Tuning a nanobody against a LysR family protein

The surface this nanobody covered was mostly helical: a patch rich in alanine and leucine, with an arginine on one side and acidic residues on another. It belonged to a regulatory helix-turn-helix LysR family protein from Gammaproteobacteria. All structures and binding effects here were computed rather than measured, and they may be mistaken.

Target sequence: MQSSTFGQLNIFHAIVAAGSIIGASRLLGIASPSISQALKLLEQHIGLPLFQRSTRKMTLTEAGQRLYDDTKYLVSSLDYALEGVKALKEQPPVRCG

Starting nanobody: QVQLQESGGGLVQPGGSLRLSCAASGLISRFVIMSWYRQAPGKERELVATTGRYTDNAQYADSVKGRFTISRDNAKNTVSLQMNSLKPEDTAVYYCNLEQFVVGRSTDYWGQGTQVTVSS

Here is the predicted structure of the unmutated complex.
Amino acid sequence: MQSSTFGQLNIFHAIVAAGSIIGASRLLGIASPSISQALKLLEQHIGLPLFQRSTRKMTLTEAGQRLYDDTKYLVSSLDYALEGVKALKEQPPVRCG
Amino acid sequence: QVQLQESGGGLVQPGGSLRLSCAASGLISRFVIMSWYRQAPGKERELVATTGRYTDNAQYADSVKGRFTISRDNAKNTVSLQMNSLKPEDTAVYYCNLEQFVVGRSTDYWGQGTQVTVSS
């Protein structure tokens, strides 16, 4: 299963927020193996690991920290924009008069 | 920090419907889990419905599946619970819960609860 780079970035940010693959699974409603695969694909695309392999905890590498810092505003802004458009579906019927 | 205000509880006859709402205010990240719990007198608080960011992956207690629907408005930080085909055993205080994740740690926030009473 493949996901878009934006989808992979969103999963990366969820892992950072939750501190674990399992926690990211809860946040997004995505099975843990799919989260692991999305992370692998993102790392392959970038060419560098984003989390340290030698630790039990999900600790960011230098590349991971740089990616997190450089994309956190961009990802949240895009997500906010998408949610704002989706909120139009919840508006009551037009009743201006 | 984060404050939760439930509304929509009340008295209803068996087979009736209610819609609970919970408005969250404060500094709320986009990585939160929102849930509804309930507690009947003399019983432990139990999970009723829970959802992450996307409600199409919501989970429900077996006792409410097919009757209750959780929905979430991420732009307004509001979660709702549509309760249909209500039964006396659904009588409880319903609580809104928000679990906020910040870099490997989470904090739970709770509302004060809203009473739902289903009586014949």

Numbering runs sequentially along each chain, not by an antibody scheme. Each round made mutations in the nanobody and compared the result with the template, the best design up to that point.

1. For Ile33→Pro + Tyr54→Leu, predicted affinity was severely compromised. No reliable bound structure emerged. In the template, Ile33 of CDR1 lay against target Arg26 and Leu27, and Tyr54 of CDR2 against target Leu28. Proline lacks a backbone NH and may have distorted its strand, but either mutation could have been responsible. Both were dropped.

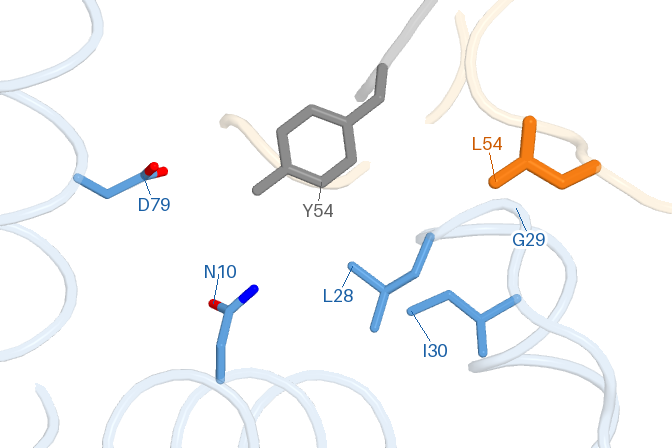
Tyr54→Leu, overlaid on the template's pose near target Leu28 and Gly29, with old side chains gray, new ones orange and target residues blue. Only one of the repeated predictions is pictured each time, with dashes for its possible hydrogen bonds; the text follows the consensus of the predictions, so the two can differ.

2. With Phe31→Val + Arg53→Leu built in, the target was predicted to find the nanobody a looser partner. Phe31 of CDR1 had covered target His13, Ala14, Ala17 and Leu27; the smaller valine reached only Leu27. In CDR2, Leu53 kept the backbone hydrogen bond to target Leu27 but lost arginine's salt bridges to Asp79 and Glu83. Both losses probably hurt, and the template stayed.

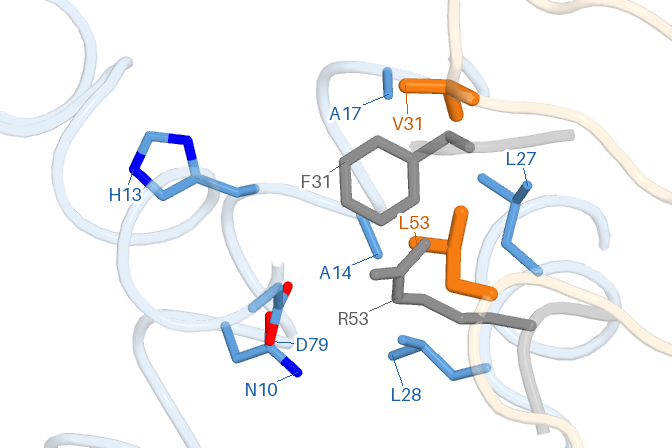
Phe31→Val + Arg53→Leu near target His13, Ala14, Leu27 and Asp79.

3. Relative to the template, Val32→Gln + Gly104→Tyr did not appreciably alter the modelled association. Position 32 in CDR1 only grazed target Leu27 with either side chain. In CDR3, Tyr104 kept glycine's backbone bond to target Ala17 and added contacts with Val16, Gly19, Lys57 and Met58. CDR2, however, lost hydrogen bonds to target Leu27 and Gly29, perhaps cancelling the gain. Neither mutation was kept.

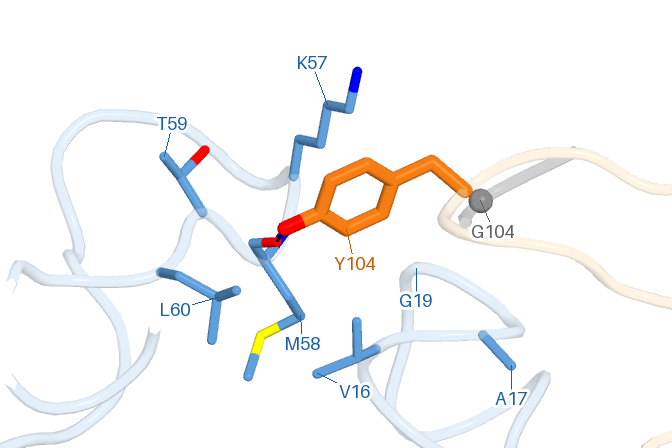
Gly104→Tyr near target Val16, Ala17, Gly19, Lys57 and Met58.

4. Glu99→Asp + Val103→Tyr made the nanobody a much looser binder in the prediction. The complex could not be modelled with confidence. In the template's CDR3, Glu99 formed a salt bridge with target Arg26, and Val103 bonded backbone to backbone with target Ala17. Aspartate may have been too short, or tyrosine too bulky, and the pair was discarded.

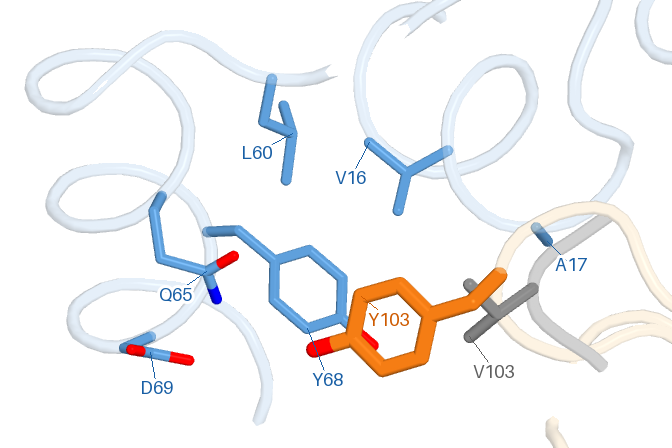
Val103→Tyr near target Val16, Ala17 and Tyr68.

5. When Glu99→Gln + Phe101→Tyr was introduced, the prediction showed looser binding. Gln99 reduced the salt bridge with target Arg26 to a hydrogen bond. Phe101 of CDR3 had rested on target Ala17, Ala18 and Leu27; tyrosine gave up Ala17 but gained a hydrogen bond to Arg26. Losing the charge pair was a plausible cost, and the template was retained.

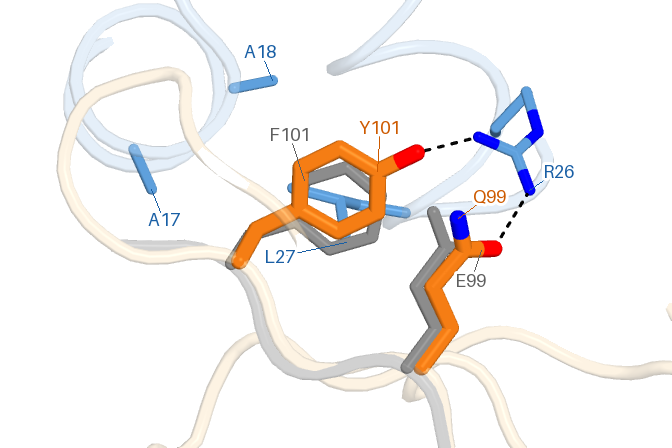
Glu99→Gln + Phe101→Tyr near target Ala17, Ala18, Arg26 and Leu27.

6. With Phe101→Tyr + Val103→Pro in place, the nanobody appeared to match the template in computed binding. Tyr101 kept all of phenylalanine's contacts and again bonded to target Arg26. Pro103 nestled against target Val16 and Ala17, while the backbone bonds from nanobody positions 103 and 104 to Ala17 disappeared. Tolerance of tyrosine here pointed to Gln99 as the likelier liability in round 5. The template did not change.

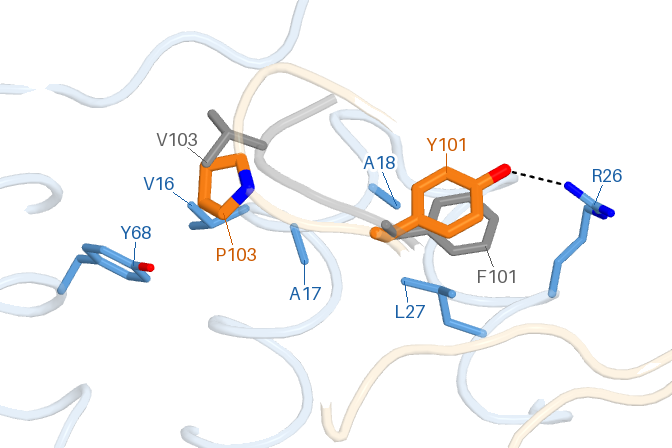
Phe101→Tyr + Val103→Pro near target Val16, Ala17, Ala18, Arg26 and Leu27.

7. For Tyr54→Asn + Phe101→Trp, predicted affinity was improved. Where Tyr54 had simply leaned on target Leu28, Asn54 bonded backbone to backbone with it, and also touched and hydrogen-bonded to Gly29. Trp101 covered the same target residues as phenylalanine, Ala17, Ala18 and Leu27, with a broader ring. Nanobody Arg30 and Gly104 gained hydrogen bonds to target Ser76 and Val16, respectively. Either mutation may have helped, and both entered the template.

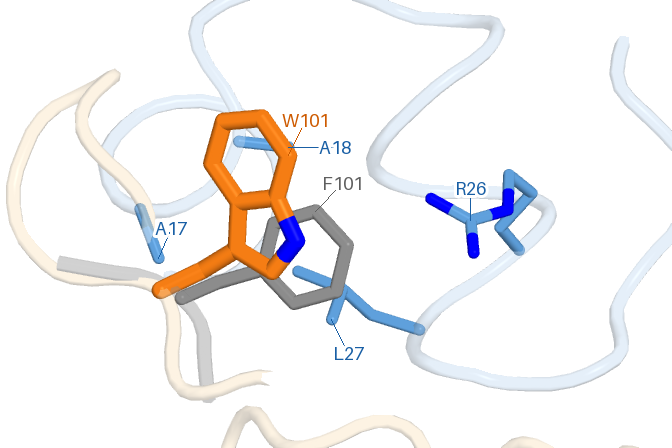
Phe101→Trp near target Ala17, Ala18, Arg26 and Leu27.

8. Given Ile33→Tyr + Trp101→Val, the target was expected to find the nanobody a far looser partner. No dependable binding mode was found. Both original side chains had touched target Leu27, so tyrosine may have crowded one side of it while valine left the other uncovered. The pair was rejected.

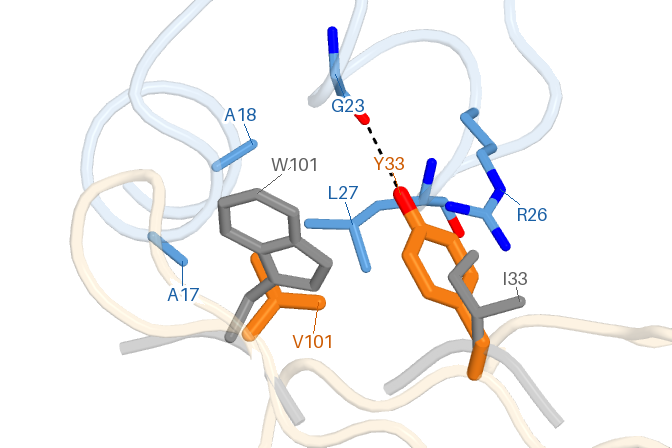
Ile33→Tyr + Trp101→Val near target Ala17, Ala18, Arg26 and Leu27.

9. Relative to the template, Asp56→Thr + Arg105→Thr strengthened the predicted association. Position 56 in CDR2 had no lasting target contact before or after, and position 105 in CDR3 merely brushed target Ala17 in both forms. Nanobody Asn54 even lost its hydrogen bond to target Gly29. The contacts did not explain the gain, but both threonines were carried forward.

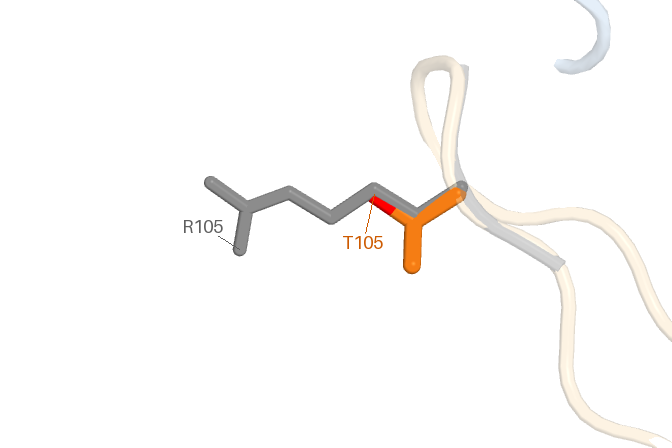
Arg105→Thr, with no target residue close enough to be drawn.

10. Val32→Lys + Asn57→Phe likely made the nanobody a much looser binder, according to the model. Lys32, like valine, scarcely reached target Leu27. In CDR2, Phe57 replaced asparagine's hydrogen bond to the backbone of target Gly29 with simple packing, and nanobody Val103 lost its bond to target Ala17. An exposed backbone probably suited a polar partner better, though the new positive charge could also have hurt. Neither was adopted.

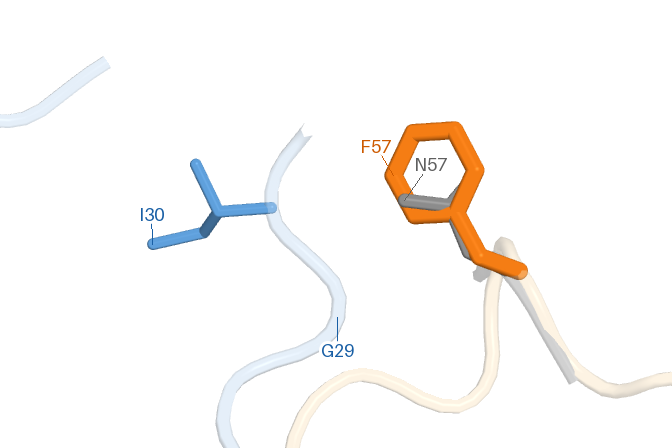
Asn57→Phe near target Gly29 and Ile30.

11. Introducing Ile33→Trp + Gly104→Asn gave far looser predicted binding. The model produced no trustworthy complex, leaving Ile33's packing on target Arg26 and Leu27 and Gly104's bond to target Ala17 without clear replacements. Position 104 had accepted tyrosine in round 3, so crowding at position 33 seemed the likelier cause. The template stood.

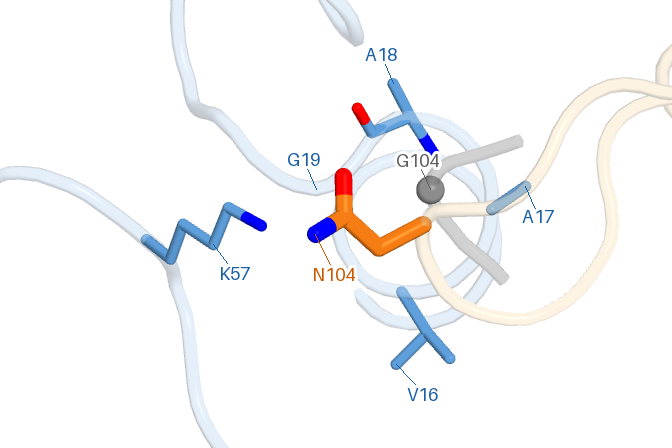
Gly104→Asn near target Val16, Ala17, Ala18 and Gly19.

12. With Arg53→Tyr + Val103→Pro in place, the nanobody was predicted to fall far short of the template. Its placement on the target became uncertain. Tyrosine could not reproduce Arg53's salt bridges to target Asp79 and Glu83, nor proline the backbone NH of Val103 beside target Ala17. Because Pro103 had been tolerated in round 6, suspicion fell mainly on position 53. Both were set aside.

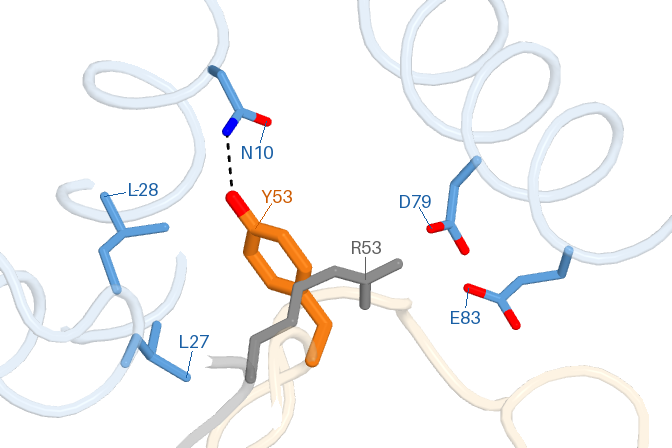
Arg53→Tyr near target Leu27, Leu28, Asp79 and Glu83.

13. For Arg30→Leu + Gly52→Pro, computed affinity was compromised. Arg30 of CDR1 had hydrogen-bonded to target Asn10 and Ser76 and paired with Asp79; leucine only rested against Asp79. Pro52, like glycine, touched the target lightly, but its CDR2 neighbours Arg53 and Asn54 lost contacts with target Leu28. Lost polar pairing and a stiffened loop were both possible causes, and neither mutation was retained.

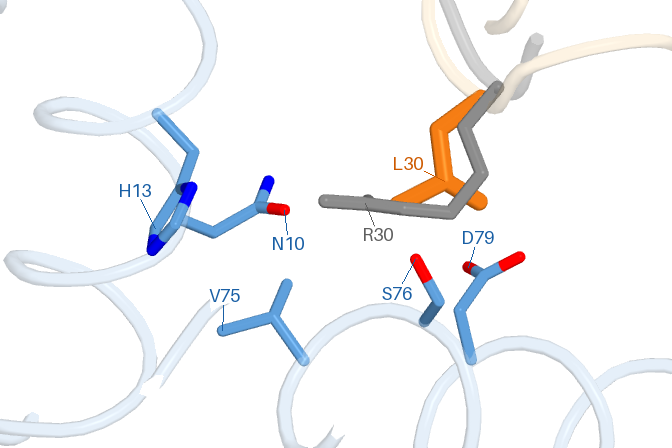
Arg30→Leu near target Asn10, Ser76 and Asp79.

14. With Gln100→Glu + Val103→Gly engineered in, the target was predicted to find the nanobody a tighter partner. Position 100 in CDR3 made no persistent target contact either way. Gly103 gave up valine's backbone bond to target Ala17 and only skimmed Val16 and Ala17. Glycine might have eased the loop's turn, but the contacts left the gain unexplained. Both mutations joined the template.

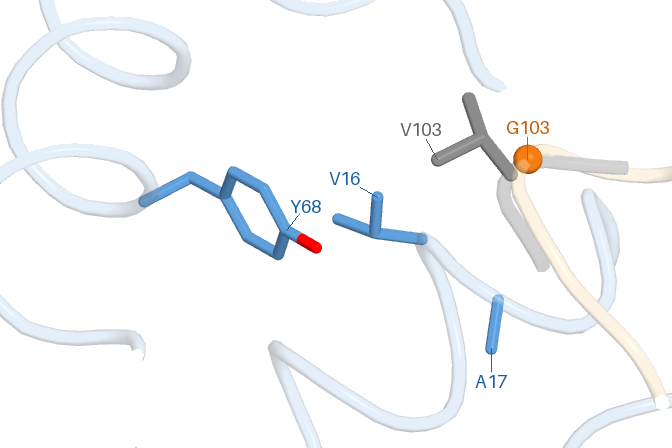
Val103→Gly near target Val16, Ala17 and Tyr68.

15. Relative to the template, Ile33→Leu + Arg53→Lys left the modelled association essentially unaltered. Leu33 sat against target Arg26 and Leu27 as isoleucine had. Lys53 preserved arginine's contacts, including the salt bridges to target Asp79 and Glu83. Aliphatic size and positive charge thus seemed to matter more than exact identity. The template stayed as it was.

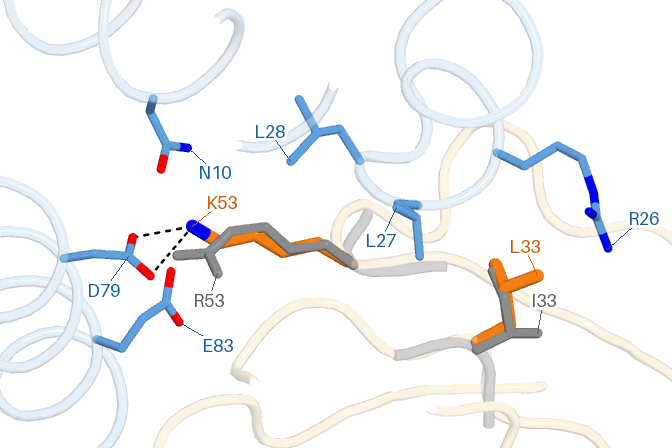
Ile33→Leu + Arg53→Lys near target Arg26, Leu27, Asp79 and Glu83.

16. Phe31→Lys + Asn57→Asp made the nanobody a far looser binder by prediction. No convincing complex formed in the model. Phe31 had spanned target His13, Ala14, Ala17, Leu27 and Leu28, a largely nonpolar bed poorly suited to lysine's charge. Aspartate also lacked the amide NH2 that Asn57 could offer the backbone of target Gly29. Either could have caused the drop, and both were discarded.

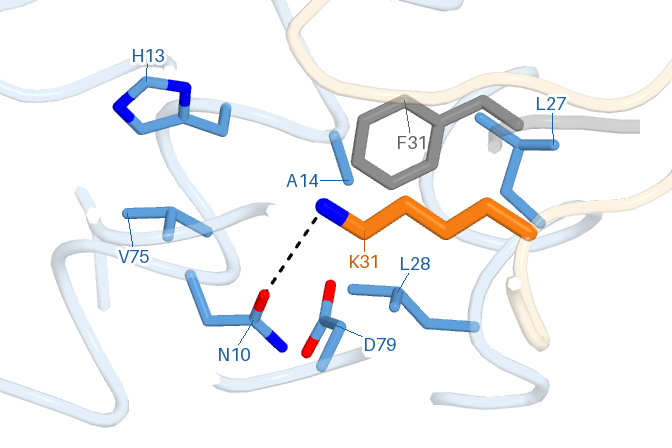
Phe31→Lys near target His13, Ala14, Leu27 and Leu28.

The best design overall came from round 14 and carried Tyr54→Asn + Asp56→Thr + Gln100→Glu + Phe101→Trp + Val103→Gly + Arg105→Thr. It was predicted to bind far better than the starting nanobody, with a confidently modelled interface.

Final nanobody: QVQLQESGGGLVQPGGSLRLSCAASGLISRFVIMSWYRQAPGKERELVATTGRNTTNAQYADSVKGRFTISRDNAKNTVSLQMNSLKPEDTAVYYCNLEEWVGGTSTDYWGQGTQVTVSS

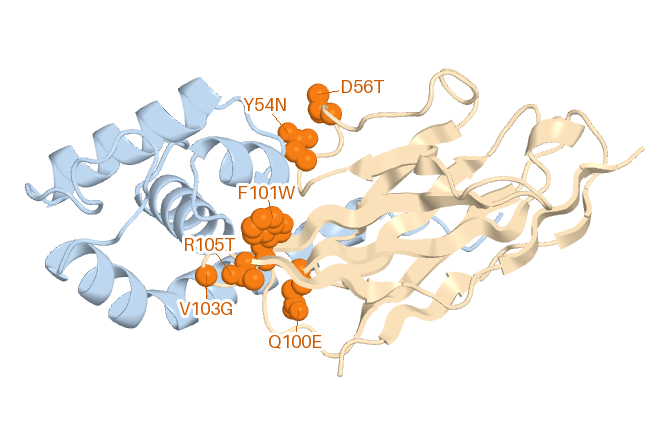
The whole final complex, with the target pale blue, the nanobody pale orange and side chains that differ from the start as orange spheres.

Since mutations came in pairs, the preferences of single positions remained inferences. The predictions favored a nonpolar core around target Leu27: aromatic rings at nanobody positions 31 and 101, and isoleucine or leucine at 33. Around it they favored complementary charges, with Arg30 facing target Asp79, arginine or lysine at 53 facing Asp79 and Glu83, and Glu99 facing Arg26. At the edges, Asn54 and Asn57 suited the backbone of target Leu28 and Gly29, and nanobody position 104 bonded to the backbone of target Ala17.

The predictions argued against proline or large rings at 33, small or charged replacements for the core aromatics, removal of the paired charges, and phenylalanine or aspartate at 57. They also favored designs with Thr56, Glu100, Gly103 and Thr105, which had little or no contact with the target, so added contacts alone were a poor guide to predicted affinity.